# Edits to a minibinder against an Arthrobacter DUF1801 domain-containing protein

The target was a DUF1801 domain-containing protein from Arthrobacter.

Target sequence: MEPAEPSALTDYLASLNHPMRSSVQKLREAILSVDPRIRENVKWHSPNFFLRDDFATFNLNRPQAVQVVLHTGAKPKPEHREITVADPRKVLRWAGRNRGVITFPSRAAADAGLEDFTDVVRQWVSQLE

Starting binder sequence: GLDVKKLSKEELDVMMELYLNGNPDKKILKKVIKKYGMSKKEIKKFMEENFDEAAERAEELEQ

Co-folded model of the target and the binder:
Amino acid sequence: MEPAEPSALTDYLASLNHPMRSSVQKLREAILSVDPRIRENVKWHSPNFFLRDDFATFNLNRPQAVQVVLHTGAKPKPEHREITVADPRKVLRWAGRNRGVITFPSRAAADAGLEDFTDVVRQWVSQLE
Amino acid sequence: GLDVKKLSKEELDVMMELYLNGNPDKKILKKVIKKYGMSKKEIKKFMEENFDEAAERAEELEQ
Repeated sequence: MEPAEPSALTDYLASLNHPMRSSVQKLREAILSVDPRIRENVKWHSPNFFLRDDFATFNLNRPQAVQVVLHTGAKPKPEHREITVADPRKVLRWAGRNRGVITFPSRAAADAGLEDFTDVVRQWVSQLE
Repeated sequence: GLDVKKLSKEELDVMMELYLNGNPDKKILKKVIKKYGMSKKEIKKFMEENFDEAAERAEELEQ
């Protein structure tokens, strides 16, 4: 098996002292699986994902949870339509126009919710201009 | 109230790090708490409420 490409996020995760580090790695892999063009970096000491603009930023403030903020980036994009998500399990909590938060309060919840998370991210990414 | 557009890069970065990571540079955070009279909890709430504007300000400061 070929080793993963090194990145700033790879190094960050190797040294991350968070109880849900393994979940962060699984969620990272899920995001990257959605589109081969997705890139990753570290912003504000947190995992961050982008295409043209940032669209997913982790909140790791709480040691017993992982939150992922889905958004459309920093600058107003007049071409960005209102993002809509088919989310029957209600994994996404809307926090504003084109900004939503997914919260995993445990490793078990993150494992159980990984498929639904990936589906939400796929829908989100498909609506980014 | 506090205006995100007037924050320095150092101030903005430490406040966003506190919100998103919870483990910012403690020396810089102390300066921000003292300067603005805000607790850690108040800073986190402010950054959560102003996430989009803070991200926009951060990009302006990168240029």

All structures and effects on binding were computed rather than measured.

## Round 1: N23Y

N23Y enlarged a binder loop residue that only grazed the target's H45. The variant was a poorer predicted binder than the starting design. Y23 found no lasting partner, and the binder's L20 and N21 lost their hydrogen bonds to the target's S46 and Y12, respectively. The ring may have unsettled the neighbouring helix.

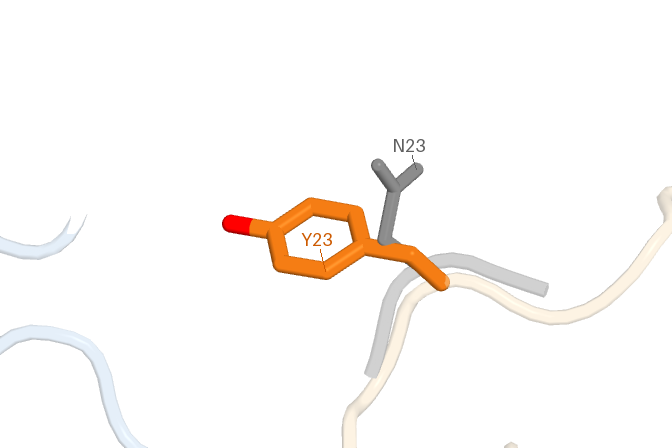
N23Y, with the old side chain gray and the new one orange; target residues, blue in the close-ups, are here too distant to be drawn. Only one of the repeated predictions is pictured each time, with dashes for its possible hydrogen bonds; the discussion ignores those that don't recur across predictions.

## Round 2: Y19V

Y19V altered a residue in the binder's first helix whose backbone hydrogen-bonded to the target's N59 and N61. The edit was predicted to weaken binding greatly. No reliable pose emerged, but valine, which branches close to the backbone and favors helices poorly, may have distorted this segment.

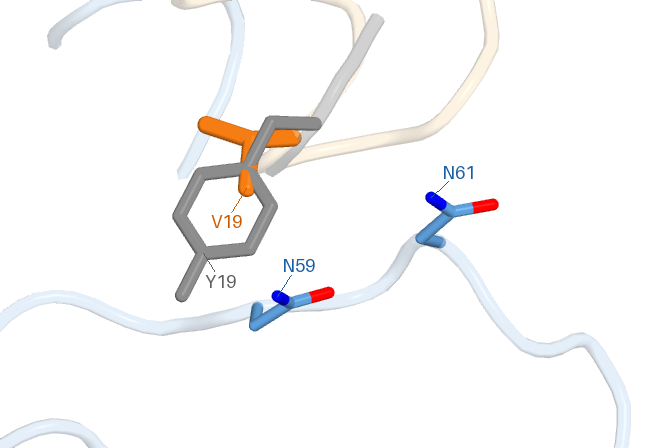
Y19V laid onto the earlier pose, with the target's N59 and N61.

## Round 3: M16V

In the same helix, M16V shortened a side chain that rested against the target's W44. This design came out behind in the prediction and could not be placed on the target with confidence. Valine probably lacked the reach and flexibility that let methionine lie along the tryptophan ring.

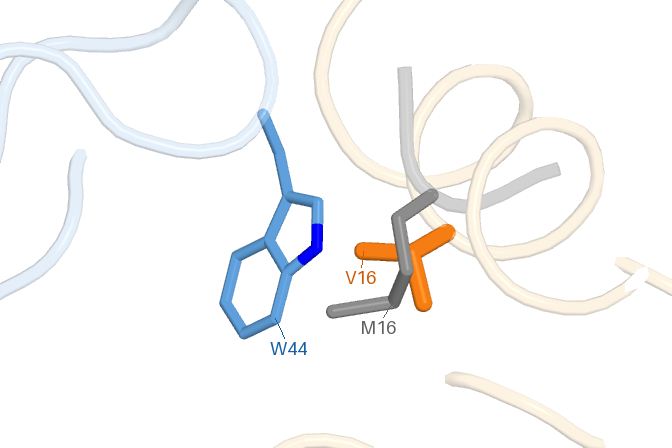
M16V beside the target's W44.

## Round 4: L20Y

The binder's L20, replaced in L20Y, lay against the target's W44 and N59, while its backbone hydrogen-bonded to S46, L60 and N61. Predicted binding was essentially unchanged, and leucine was retained. Tyrosine preserved these contacts and also reached the target's T57, suggesting that the site had room for a ring but gained little from it.

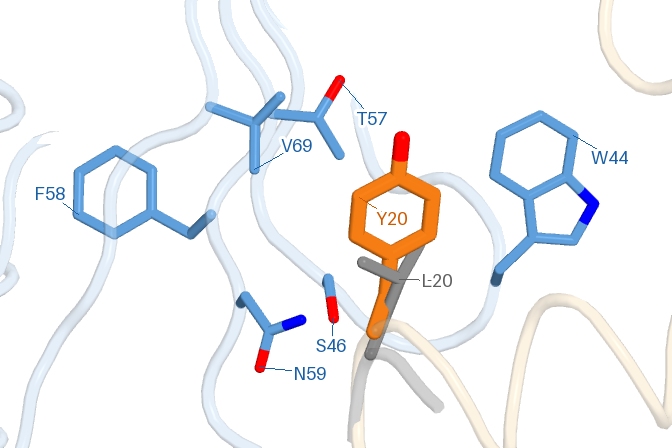
L20Y among the target's W44, S46, T57 and N59.

## Round 5: Y19H/F51W

Y19H/F51W changed both Y19, with its backbone bonds to the target's N59 and N61, and F51, which projected from the binder's third helix against the target's V69, H71 and R99. The pair came out far behind in the prediction, without a trustworthy pose. Tryptophan may have been too bulky, or histidine a poor substitute for tyrosine; the effects could not be separated.

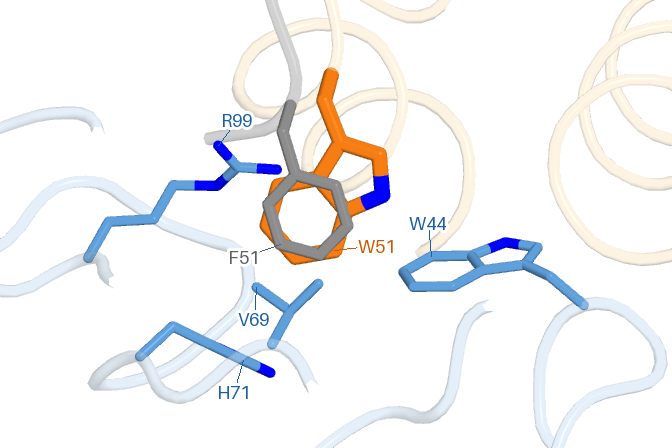
F51W with the target's W44, V69, H71 and R99.

## Round 6: N21Y

N21Y replaced a first-helix asparagine that leaned on the target's H45 and hydrogen-bonded both to that residue's backbone and to the target's Y12. The result was a poorer predicted binder, and its placement was uncertain. A small amide presumably fitted beside the target's backbone in a way that a large ring could not.

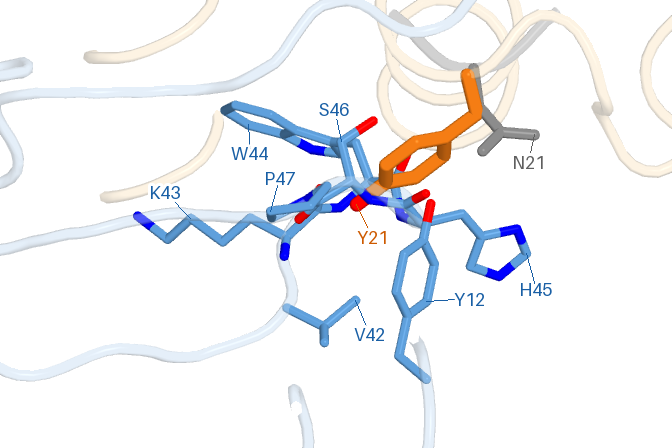
N21Y laid onto the earlier pose, with target residues including Y12, W44, H45 and S46.

## Round 7: V14T/K44R

V14T/K44R combined an edit at V14, a first-helix residue with no persistent target contact, and one at the third helix's K44, which hydrogen-bonded to the target's N61. The pair was predicted to strengthen binding, and this became the best design so far. T14 still had no partner and R44 only brushed N61. The binder's D13 now lay against the target's W44, although L18 and N21 lost hydrogen bonds to the target's N61 and Y12. These contacts did not clearly explain the gain, and neither edit could be credited alone.

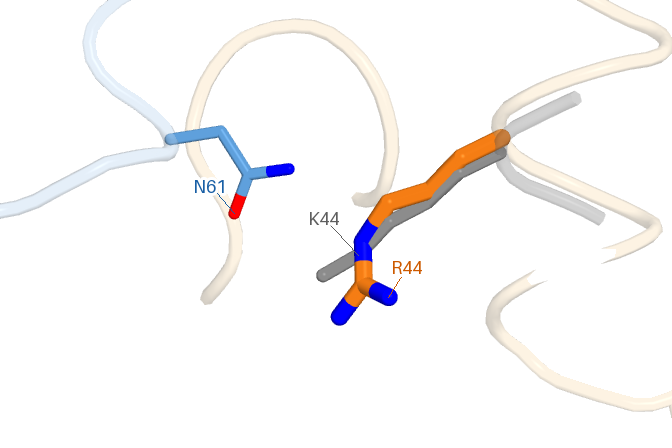
K44R near the target's N61.

## Round 8: E59F

E59F, made on the V14T/K44R design, replaced a third-helix glutamate that touched the target's A74. The variant was a much poorer predicted binder, with no dependable pose. A hydrophobic ring may have been ill suited to a patch bordered by the target's charged K43 and K75.

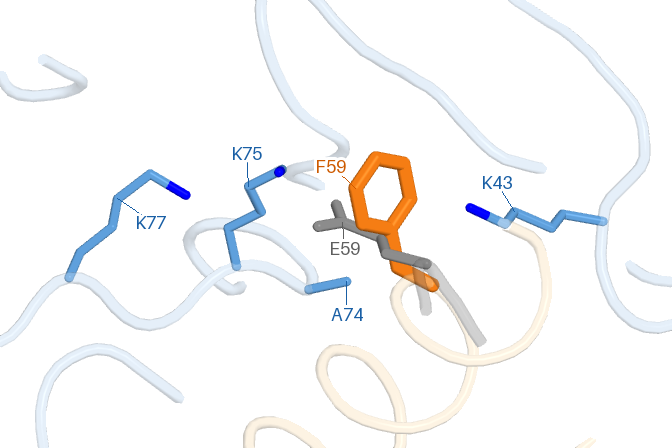
E59F with the target's K43, A74, K75 and K77.

## Round 9: A55V

One helical turn earlier, A55V enlarged another binder residue in contact with the target's A74. It came out ahead in the prediction and was carried forward. Valine touched both G73 and A74, while the binder's D52 settled against the target's K75 and P76 and formed a backbone hydrogen bond with K75. A little more hydrophobic bulk apparently improved the fit along this target loop.

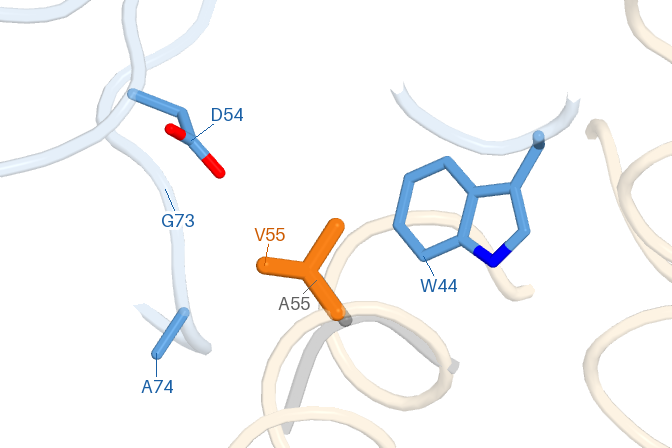
A55V with the target's W44, D54, G73 and A74.

## Round 10: K5E/V55R

K5E/V55R reversed the charge of a binder loop residue with no regular target contact and replaced the valine lying against the target's G73 and A74. Together, the edits were predicted to weaken binding sharply. E5 remained unengaged. R55 formed a salt bridge with the target's D54, hydrogen-bonded to N48 and touched W44, H71 and A74, but approached the positive K43. The binder's D52 also lost its hold on the target's K75 and P76. This round alone could not assign the loss to either edit.

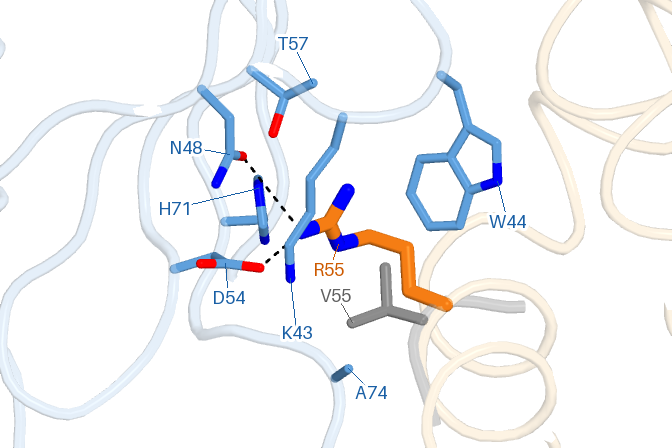
V55R among the target's K43, W44, N48, D54, H71 and A74.

## Round 11: L20T

L20T put a small polar residue in place of the leucine that contacted the target's W44 and N59. The variant fell far behind the best design so far in the prediction. Threonine kept the backbone bonds and added hydrogen bonds to the target's S46 and the backbone of W44, but lost leucine's packing. Since tyrosine had been tolerated, the position seemed to need bulk and nonpolar surface more than extra hydrogen bonds.

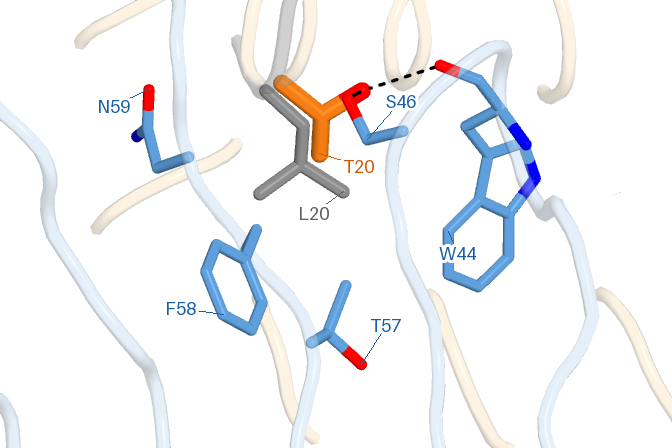
L20T with the target's W44, S46, T57 and N59.

## Round 12: V55R

V55R was next made alone, again removing the valine beside the target's G73 and A74. It came out about level in the prediction, and valine stayed. Arginine paired with the target's D54 and touched W44, H71, G73 and A74, gains perhaps offset by repulsion from K43. The comparison implicated K5E in the loss of round 10, at least alongside R55, although no contact at position 5 explained it.

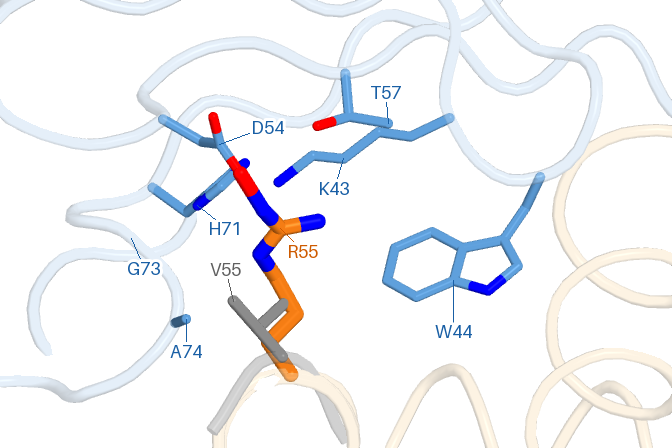
V55R with the target's K43, W44, D54, H71, G73 and A74.

## Round 13: F51Y

F51Y added a hydroxyl to the binder ring seated against the target's V69, H71 and R99. The edit was predicted to weaken binding. Tyrosine held those contacts and hydrogen-bonded to the target's T57 and H71, but the target's K75 lost its backbone bond to the binder's D52 and its salt bridge with E53. The new bonds may not have repaid the cost of taking a hydroxyl out of water.

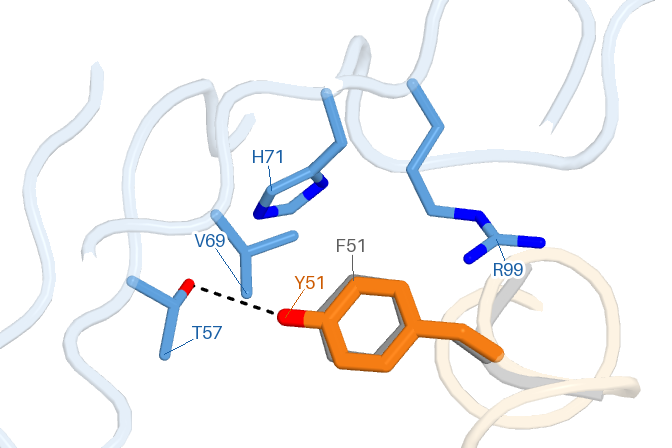
F51Y with the target's T57, V69, H71 and R99.

## Round 14: M47I

M47I changed a third-helix residue that had no sustained contact with the target. The variant was a better predicted binder and became the best design so far. I47 likewise lacked a target partner, but contacts shifted elsewhere: the binder's L20, D52 and E53 gained packing against the target's T57, A74 and K75, respectively, while D52 and V55 gave up some other loop contacts. The effect was probably indirect, perhaps through the way the binder's helices fitted together.

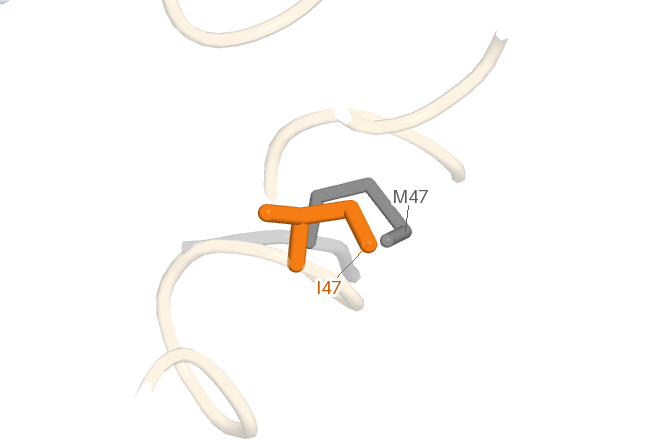
M47I, with no target residue near enough to be drawn.

## Round 15: E17Y

E17Y replaced a first-helix glutamate that lay along the target's W44. The prediction put this design far behind. The binder adopted a different pose, with Y17 against the target's A74, K75 and P76, which suggested that the ring was poorly accommodated in the original arrangement.

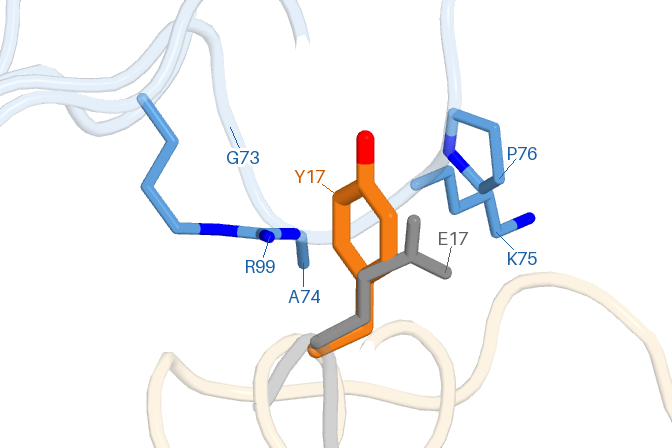
E17Y, with the old binder laid onto the new pose, near the target's A74, K75 and P76.

## Round 16: V55P

V55P introduced proline where valine by now touched the target's H71 and G73. This made a much poorer predicted binder, for which no convincing pose was found. Proline cannot donate a backbone hydrogen bond and probably disrupted the third helix, a problem that alanine, valine and arginine would not pose.

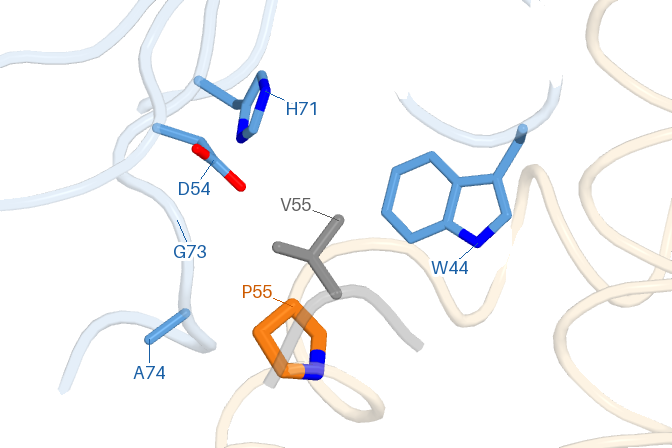
V55P laid onto the earlier pose, with the target's W44, D54, H71, G73 and A74.

## Round 17: L18R

L18R placed a charge at a first-helix position that made only glancing contact with the target's N61. Binding was predicted to weaken greatly. The backbone of R18 hydrogen-bonded to N61, but the binder's D52 and E53 lost packing against the target loop around K75. Leucine may have helped hold the binder's helices in position, a role poorly suited to arginine.

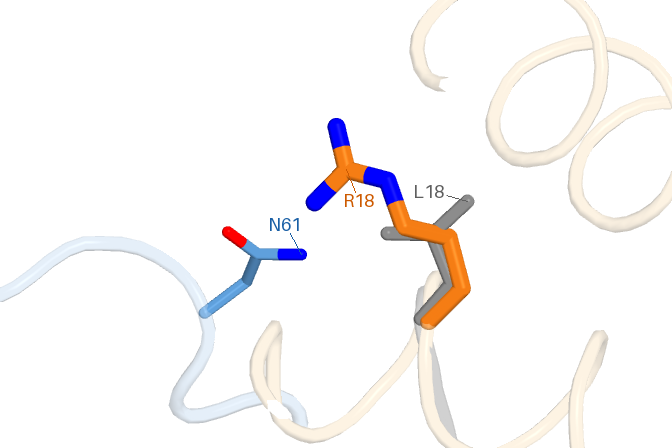
L18R beside the target's N61.

## Round 18: E17Q/V55R

E17Q/V55R neutralized the glutamate resting on the target's W44 and replaced the valine touching its H71 and G73. The combination came out far behind in the prediction. Q17 contacted the target's W44 and H45, R55 again bridged to D54 near K43, and the binder's D52 and E53 lost packing around the target's K75. The earlier neutrality of V55R cast suspicion on E17Q, but that comparison preceded M47I and did not settle the cause.

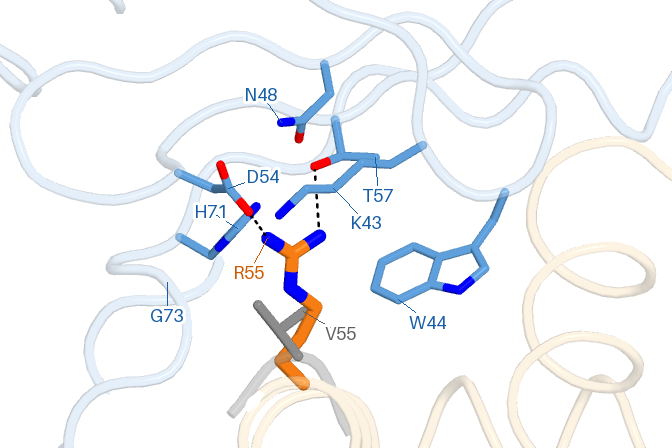
V55R with the target's K43, W44, N48, D54 and H71.

## Round 19: E17S

E17S shortened the same glutamate alongside the target's W44. The variant was a poorer predicted binder than the best design so far. Serine only skimmed the target's W44 and H45, probably because it lacked the carbon chain that glutamate laid against the ring.

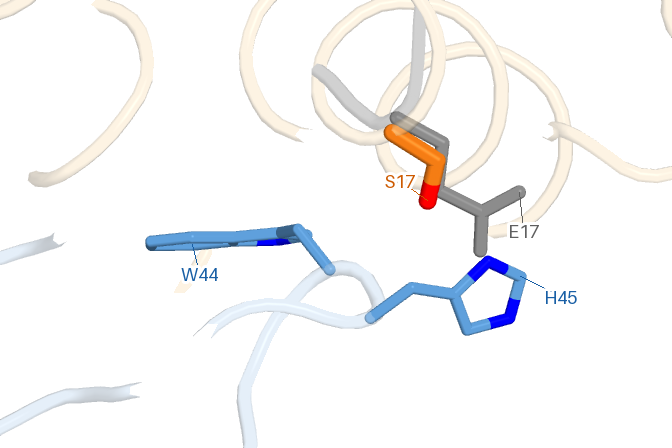
E17S with the target's W44 and H45.

## The V14T/K44R/M47I/A55V design

The best design overall carried V14T/K44R/M47I/A55V. It was a far better predicted binder than the starting design, and its interface was modelled with confidence.

Final binder sequence: GLDVKKLSKEELDTMMELYLNGNPDKKILKKVIKKYGMSKKEIRKFIEENFDEAVERAEELEQ

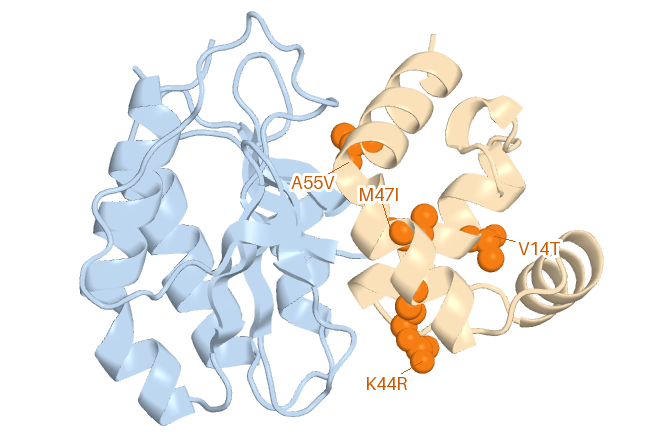
The whole final complex, with the target pale blue, the binder pale orange and the side chains that differ from the start as orange spheres.

The predictions favored a first helix that surrounded the target's W44 with D13, M16, E17 and L20. Methionine was preferred to valine at 16, and glutamate to serine or tyrosine at 17. Position 20 called for a large, mostly nonpolar side chain, either leucine or tyrosine. The backbone of Y19 and L20 bonded to the target's S46 and N59 to N61, and the small amide of N21 suited the backbone of the target's H45. Retaining L18 and Y19 was also favored, possibly for the binder's own structure.

In the third helix, the predictions favored phenylalanine at 51 against the target's V69, H71 and R99, and valine over alanine at 55, where arginine offered no further gain. The acidic D52, E53 and E59 complemented the target's R99, K75 and K43, respectively. Isoleucine at 47 and the V14T/K44R pair helped despite little direct contact. The predictions disfavored aromatic replacements at 21, 23 and 59, proline at 55, and hydroxyl-bearing threonine at 20 or tyrosine at 51, even though those last two added hydrogen bonds to the target.